Comparing antibody variants against a phosphopantetheine binding protein

The target is a phosphopantetheine binding protein from Eubacteriales: MQLTDDMILSLIANACGTPRALEEGMDLIESGLMDSLARITLFEGLEDLGVELSPTQLAPDALRSAPAILAAVHAAL

The starting antibody Fv, with heavy (HC) and light (LC) chains each numbered sequentially, is: VH: QVQLVQSGAEVKKPGASVKVSCKAFGYTFTRHVLHWVRQAPGQGLEWVGWILPDSGKAKYAQKFQGRVTMTRDTSISTAYMELSRLRSDDTAVYYCARLANHGLYDYFDVWGQGTMVTVSS VL: DIQMTQSPSSVSASVGDRVTIACRASQDIGLDLNWYQQRPGKAPQLLIYAASSLYSGVPSRFSGSGSGTDFTLTINSLQPEDFATYYCQQGPYLGPTFGGGTKLEIK

Structure prediction before any mutation:
Amino acid sequence: MQLTDDMILSLIANACGTPRALEEGMDLIESGLMDSLARITLFEGLEDLGVELSPTQLAPDALRSAPAILAAVHAAL
Amino acid sequence: QVQLVQSGAEVKKPGASVKVSCKAFGYTFTRHVLHWVRQAPGQGLEWVGWILPDSGKAKYAQKFQGRVTMTRDTSISTAYMELSRLRSDDTAVYYCARLANHGLYDYFDVWGQGTMVTVSS
Amino acid sequence: DIQMTQSPSSVSASVGDRVTIACRASQDIGLDLNWYQQRPGKAPQLLIYAASSLYSGVPSRFSGSGSGTDFTLTINSLQPEDFATYYCQQGPYLGPTFGGGTKLEIK
Repeated sequence: MQLTDDMILSLIANACGTPRALEEGMDLIESGLMDSLARITLFEGLEDLGVELSPTQLAPDALRSAPAILAAVHAAL
Repeated sequence: QVQLVQSGAEVKKPGASVKVSCKAFGYTFTRHVLHWVRQAPGQGLEWVGWILPDSGKAKYAQKFQGRVTMTRDTSISTAYMELSRLRSDDTAVYYCARLANHGLYDYFDVWGQGTMVTVSS
Repeated sequence: DIQMTQSPSSVSASVGDRVTIACRASQDIGLDLNWYQQRPGKAPQLLIYAASSLYSGVPSRFSGSGSGTDFTLTINSLQPEDFATYYCQQGPYLGPTFGGGTKLEIK
């Protein structure tokens, strides 16, 4: 099974607790959806899929939107 | 008012286990990551692990792998840390600490009062 | 693992003095650095988060600065209640690490 963008998007929605996290133009930080709990849930879920992101080395905006997160994941592959 | 209240002091012999509780008040228990941090007498702070109260998923510092188990009971807003095969160098005050739930920055905004665990022969 | 090195390990100062405590990270941590105060026999309490942001209710005589690997906590006009041990701490949710602490003794 290959890692797909749909798997990553599902993980983002689950970490944020709502599929609204995937809406076009959603700012996950300003909306409050990407809080500390969501971040740890996201990183643990990515680790379960074989993706290891370094929280201390990510740009501040890397977690601001679903597209930004996808880009960060692709860069770490 | 947000508060974490821990169980009382424990005295144990080497080889025994201890289970410390941390009860949360004044906030939604499942909306914050909970950490455990210990402090040996006269020493600094040492991270033990964290638990996600909603799922129960936990991660432990490598030093404690295989000896620590973190659990919770969401119906009573209480987290637990169990440390097994105790040694004298496990003597410490054990704190639970709540991770603030911010978008960009993470810090421990609420700490329990601490639980002294003494391990002596 | 990210190692946090605090200096000095202890300092003795008088009421009214300015005290500076340093913290160095073993690698670049951006602004992900917090400062805690621990009074004798008490749990730690947050002073500064995100390197320089003062936590609610903390007196303005406390300030933080720095980024990357080098960070400083400054206490202006030291008060008797500032007798405590101070800890820096990096990045809490995956594997936080603490500095060794700085004990502040007031003469």

Every structure and every effect on binding described here is computed, not measured.

What happens when LC Leu94Arg replaces a leucine resting against target Pro55? The edit is predicted to strengthen binding, and the variant becomes the incumbent, the best design so far and the base for further edits. The arginine forms a salt bridge with target Glu44 and hydrogen bonds to the backbone of target Phe43 and Leu53. A long, positive side chain probably suits this acidic area, reaching polar partners that leucine cannot use.

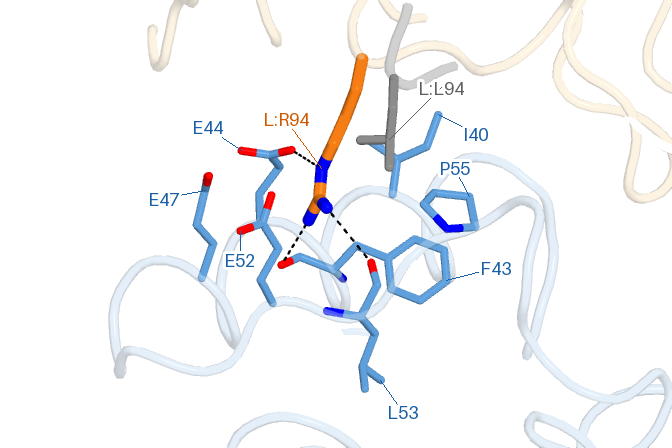
LC Leu94Arg near target Phe43, Glu44, Leu53 and Pro55, with the old side chain gray, the new one orange and target residues blue. In every panel, a dashed line is a polar contact in that particular model; the text goes by what most predictions agree on, which may be fewer bonds.

How does HC Lys59Asn fare, given the lysine's salt bridges to target Glu44 and Glu47? It ranks far lower than the incumbent. Asparagine makes no lasting contact with the target, most likely because it has neither the reach nor the charge to engage those glutamates.

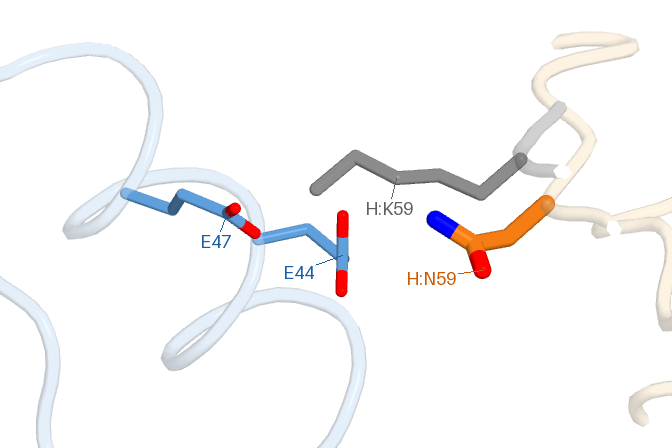
HC Lys59Asn beside target Glu44 and Glu47.

HC Arg31 pairs with target Asp35 and touches target Leu37, while HC Asp106 pairs with target Arg39. What do HC Arg31Gly and HC Asp106Pro do together? They are predicted to destabilize the complex greatly, and the antibody can no longer be placed reliably. Losing the salt bridges could be responsible, as could a loop distorted by proline, but this step cannot separate the edits.

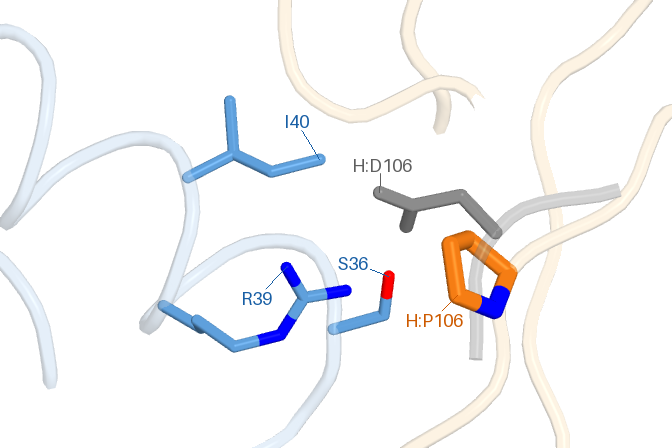
HC Asp106Pro, laid onto the incumbent's pose, near target Ser36, Arg39 and Ile40.

What if HC Leu52Ile, at a leucine grazing target Leu37 and Ile40, accompanies HC Lys59Asn, at the lysine bridging target Glu44 and Glu47? Predicted binding is much weaker. The isoleucine settles against target Ile40, but the asparagine only brushes target Glu44. Since HC Lys59Asn is so costly alone, it probably explains this drop too.

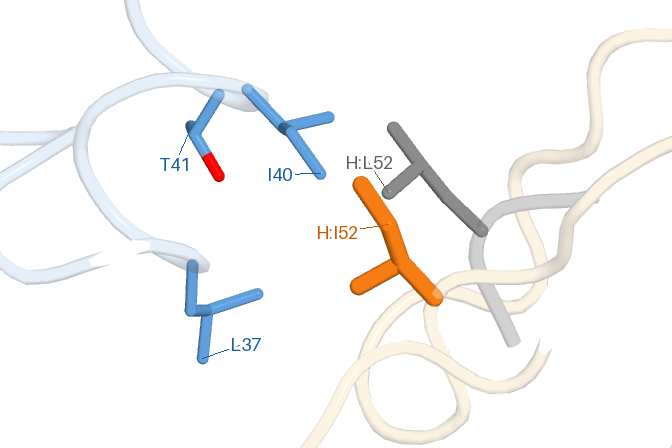
HC Leu52Ile beside target Leu37, Ile40 and Thr41.

HC Asn101 lightly touches target Asp35 and Ser36, and HC Leu104 just reaches target Arg39. Where does HC Asn101Val with HC Leu104Phe rank? Far lower, with no dependable model of the complex. Such faint contacts do not explain so large a loss, though either edit might disturb the shape of the third HC binding loop.

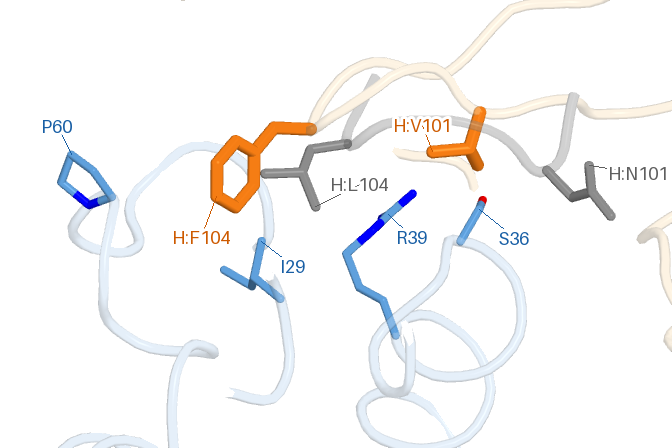
HC Asn101Val and HC Leu104Phe, laid onto the incumbent's pose, near target Ile29, Ser36, Arg39 and Pro60.

LC Tyr93 lies against target Ile40, Phe43 and Glu44, and hydrogen bonds to that glutamate. What does LC Tyr93Val do? It is predicted to weaken binding. Valine keeps the contacts with target Ile40 and Phe43 but loses target Glu44, suggesting that this site prefers a large ring with a polar group to a small hydrophobic side chain.

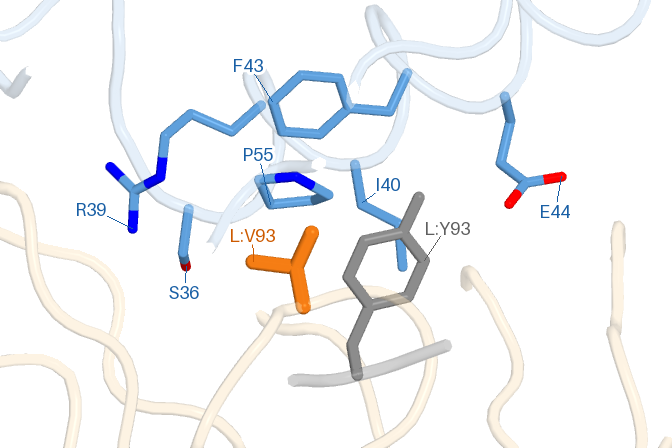
LC Tyr93Val near target Ile40, Phe43 and Glu44.

What about HC Leu99Phe with HC Gly103Ala, whose original residues skim target Ile40 and Ser36 respectively? The ranking hardly moves, and the incumbent stays. Phenylalanine presses on target Ile40, and the alanine backbone hydrogen bonds to target Arg39. LC Arg94 meanwhile loses its bond to target Phe43, so gains and losses may cancel.

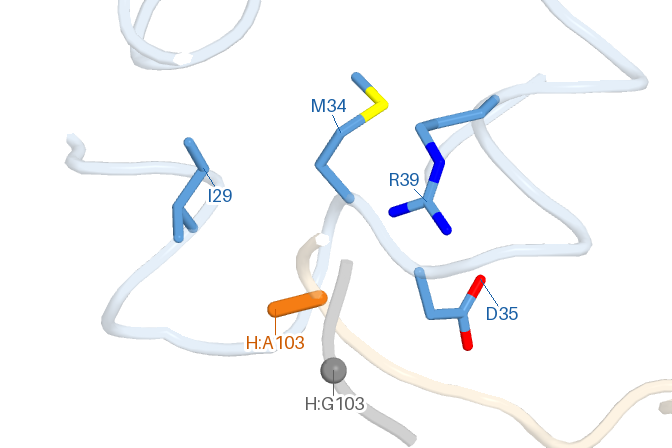
HC Gly103Ala, with the old binder laid onto the new pose, near target Ile29, Met34, Asp35 and Arg39.

How does HC Leu52Ile combine with HC His102Asp, when the leucine grazes target Leu37 and Ile40 and the histidine grazes target Ser36? Predicted binding is essentially unchanged, so neither edit is kept. Isoleucine again meets target Ile40, though HC Val33 loses its own contact there, perhaps an even trade. The aspartate finds no consistent partner.

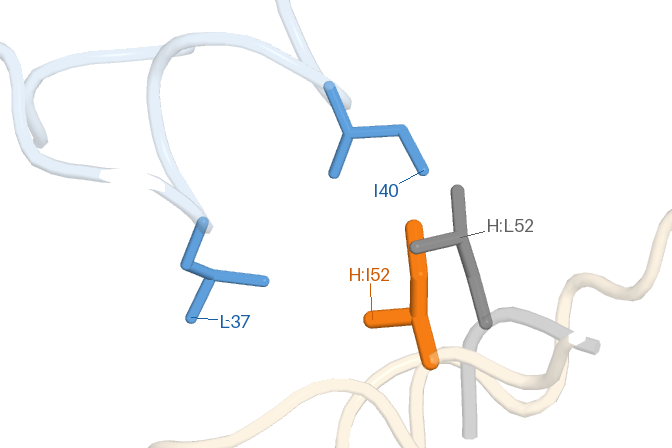
HC Leu52Ile beside target Leu37 and Ile40.

HC Lys57 forms salt bridges with target Glu44 and Asp48 and bonds to the glutamate's backbone, while LC Asp32 scarcely meets target Thr56. What follows from HC Lys57His and LC Asp32Thr? The pair ranks lower. Threonine sits against target Thr56, but histidine retains only a faint touch on target Glu44. Trading lysine for a shorter, mostly neutral residue is the likelier cause.

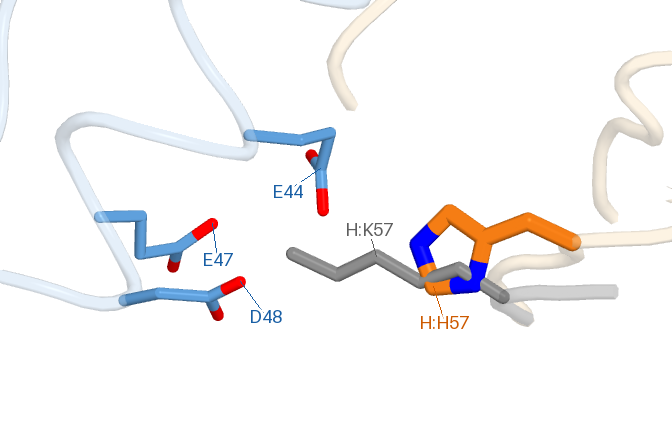
HC Lys57His near target Glu44, Glu47 and Asp48.

LC Pro92 rests on target Thr56, and LC Arg94 engages target Phe43, Glu44 and Leu53. What is the effect of LC Pro92Ala with LC Arg94Leu? This step is predicted to destabilize the complex. Alanine has no stable target contact, and leucine returns to target Pro55 without the arginine's polar bonds. That mirrors the first step, although the alanine may contribute.

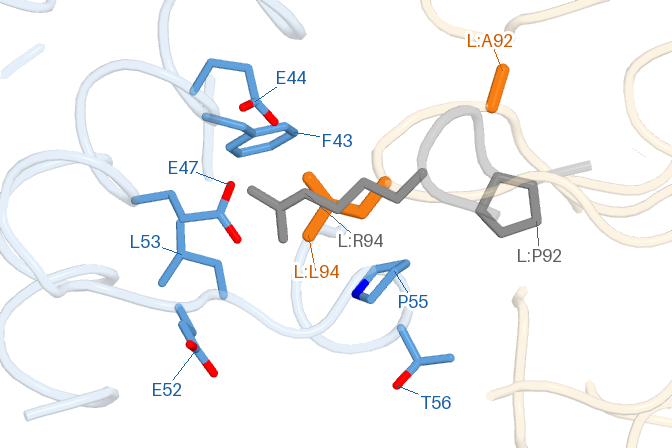
LC Arg94Leu and LC Pro92Ala near target Glu44, Leu53, Pro55 and Thr56.

What do HC Gly103Pro and LC Pro92Asp bring, replacing a glycine that brushes target Ser36 and the proline on target Thr56? They are predicted to stabilize the complex, and both enter the incumbent. The new proline contacts target Ile29 and bonds through its backbone to target Arg39, while HC His102 gains backbone hydrogen bonds with target Ser36. The aspartate only skims target Pro55, and LC Arg94 gives up its bonds to target Phe43 and Glu44. Proline may hold the HC loop in a favorable shape, but neither edit is tested alone.

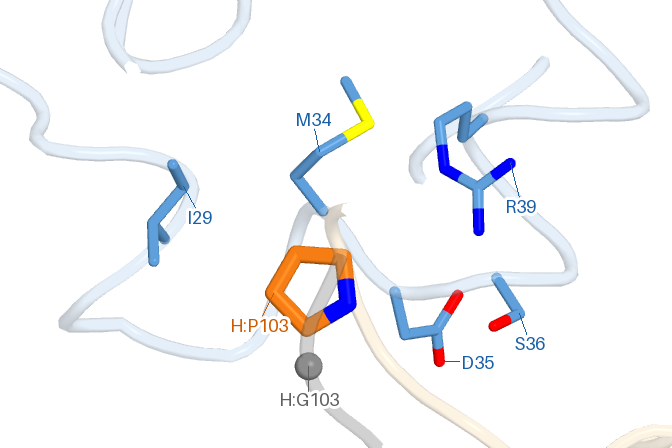
HC Gly103Pro, with the old binder laid onto the new pose, near target Ile29, Ser36 and Arg39.

The backbone of HC Ala100 bonds to target Ser36, and LC Tyr93 covers target Ile40, Phe43 and Glu44. How do HC Ala100Gly and LC Tyr93Trp compare? They rank about level with the incumbent, which remains. Glycine preserves the backbone bond, while tryptophan lies on target Ile40, Phe43 and Pro55 and hydrogen bonds to target Glu44. Another aromatic hydrogen bond donor can apparently stand in for tyrosine.

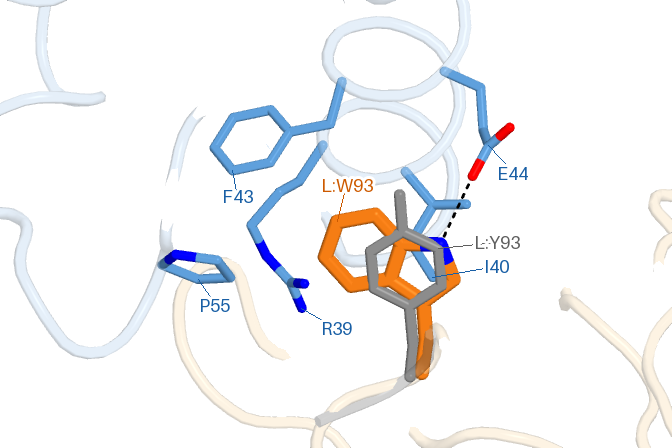
LC Tyr93Trp near target Ile40, Phe43, Glu44 and Pro55.

What comes of HC Tyr107Phe, at a tyrosine with no persistent target contact? Predicted stability stays about the same, and the edit is left behind. Phenylalanine does not engage the target either, so the hydroxyl seems dispensable.

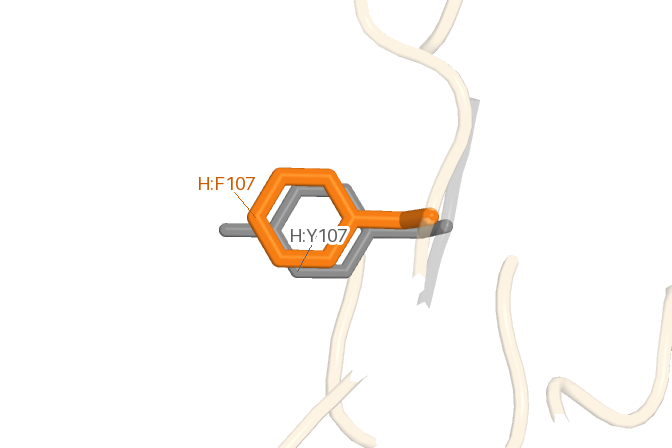
HC Tyr107Phe, with no target residue close enough to draw.

HC Arg31 touches target Asp35 and Leu37, while LC Arg94 now pairs with target Glu52 and bonds to the backbone of target Leu53. What happens with HC Arg31Lys and LC Arg94Tyr? Binding is predicted to weaken sharply. Lysine merely grazes target Leu37, and tyrosine target Glu47. The lost salt bridges probably matter, though each edit's share is unknown. Even with its positive charge, lysine does not reproduce arginine's pairing here.

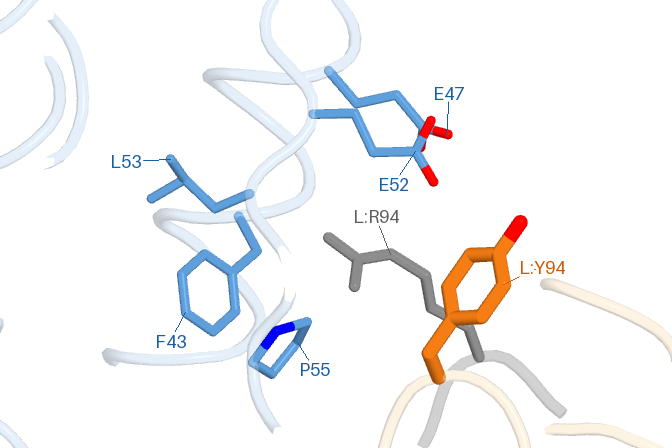
LC Arg94Tyr near target Glu47, Glu52 and Leu53.

HC Leu52 loosely touches target Leu37, Ile40 and Thr41, and LC Gly91 has no regular target partner. Where do HC Leu52Ile and LC Gly91Tyr place the design? It ranks higher and becomes the incumbent. The isoleucine and HC Trp50 both fit against target Ile40, which the tyrosine just reaches. Snugger packing around that hydrophobic residue may be the reason. HC Leu52Ile appears in earlier pairs that bring no gain, so the tyrosine or the changed background may matter.

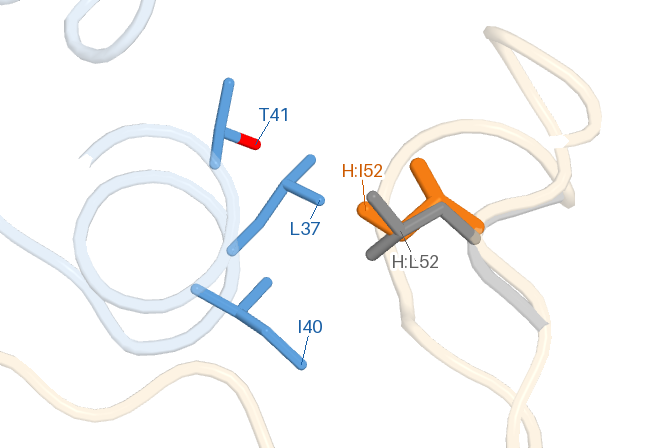
HC Leu52Ile near target Leu37, Ile40 and Thr41.

HC Lys57 bridges target Glu44 and Asp48, and LC Tyr93 now spans target Ile40, Phe43, Glu44, Glu47 and Pro55. What do HC Lys57Ala and LC Tyr93Glu do? The complex is predicted to be far less stable. Alanine loses hold of the target, and glutamate keeps only target Ile40 and Pro55. Removing a positive charge and adding a negative one beside an acidic surface could both hurt, as could losing the ring.

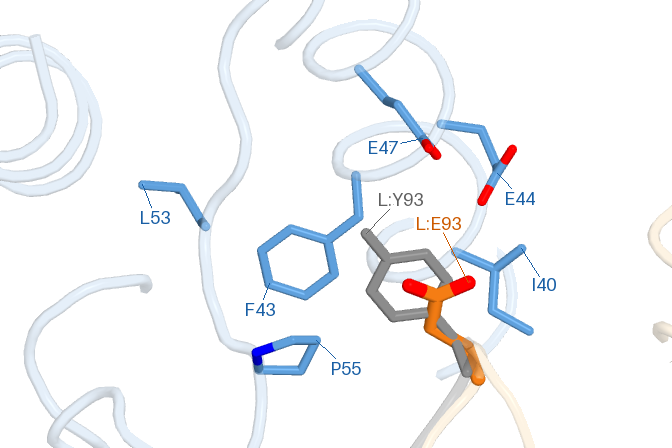
LC Tyr93Glu near target Ile40, Phe43, Glu44, Glu47 and Pro55.

How does HC Lys59Tyr fare at the lysine paired with target Glu44 and Glu47? It ranks far lower. Tyrosine makes only glancing contact with target Glu44. With small and large neutral replacements both costly, charge looks like the important property.

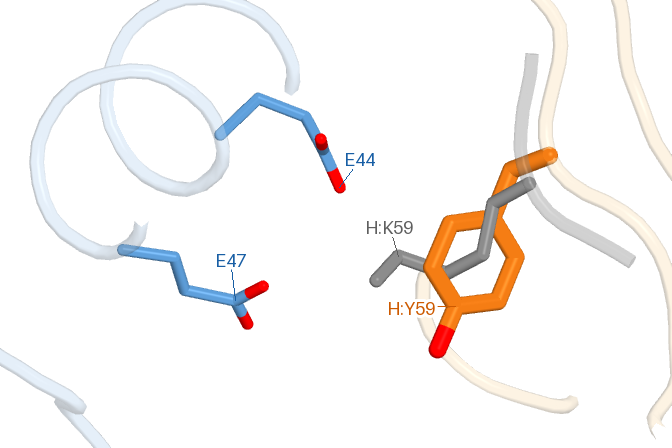
HC Lys59Tyr beside target Glu44 and Glu47.

HC His102 bonds through its backbone to target Ser36 and Arg39, and HC Leu104 leans on target Ile29. What changes with HC His102Tyr and HC Leu104Glu? The ranking is about the same, and the incumbent stands. Both new residues keep those contacts, although HC Tyr105 loses its backbone bonds to target Ser36 and Arg39. Side chain identity seems to matter little for this pair.

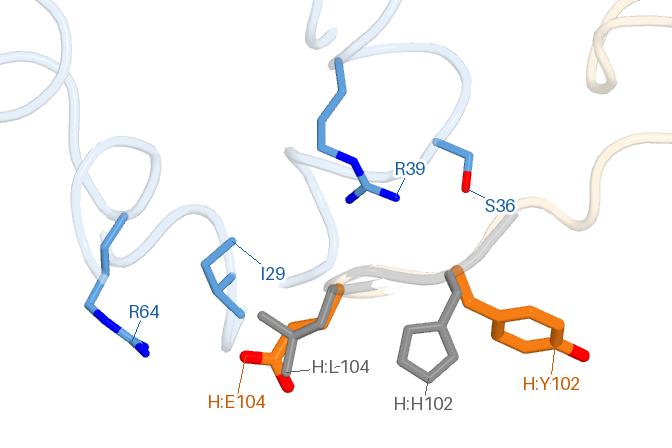
HC His102Tyr and HC Leu104Glu near target Ile29, Ser36, Arg39 and Arg64.

The best design overall carries HC Leu52Ile, HC Gly103Pro, LC Gly91Tyr, LC Pro92Asp and LC Leu94Arg. It ranks far higher than the start and has a confidently predicted interface. Its sequence is: VH: QVQLVQSGAEVKKPGASVKVSCKAFGYTFTRHVLHWVRQAPGQGLEWVGWIIPDSGKAKYAQKFQGRVTMTRDTSISTAYMELSRLRSDDTAVYYCARLANHPLYDYFDVWGQGTMVTVSS VL: DIQMTQSPSSVSASVGDRVTIACRASQDIGLDLNWYQQRPGKAPQLLIYAASSLYSGVPSRFSGSGSGTDFTLTINSLQPEDFATYYCQQYDYRGPTFGGGTKLEIK

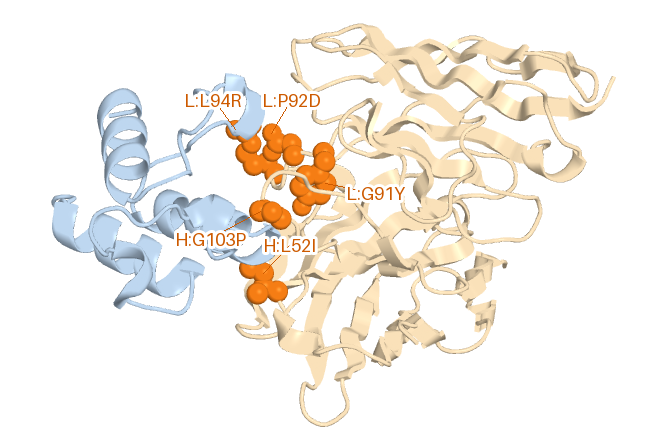
The final complex, with the target pale blue, the binder pale orange and side chains that differ from the start as orange spheres.

Against this target, the predictions favor positive side chains facing its acidic residues: HC Lys59 at target Glu44 and Glu47, HC Lys57 at target Glu44 and Asp48, LC Arg94 at target Glu52, and HC Arg31 at target Asp35. Single edits support HC Lys59 and LC Arg94, while the other two rest on paired edits.

They also favor hydrophobic cover for target Ile40, supplied by HC Val33, HC Trp50, HC Ile52 and a tyrosine or tryptophan at LC position 93. Around target Ser36 and Arg39, the third HC loop works largely through its backbone, possibly steadied by HC Pro103, with polar side chain bonds from HC Asn101 and HC Asp106. HC positions 102 and 107 appear more forgiving.

The predictions argue against neutralizing the interface lysines and arginines, and against a small or acidic residue at LC position 93. More tentatively, they discourage replacing HC Asn101 or HC Asp106 with a nonpolar residue.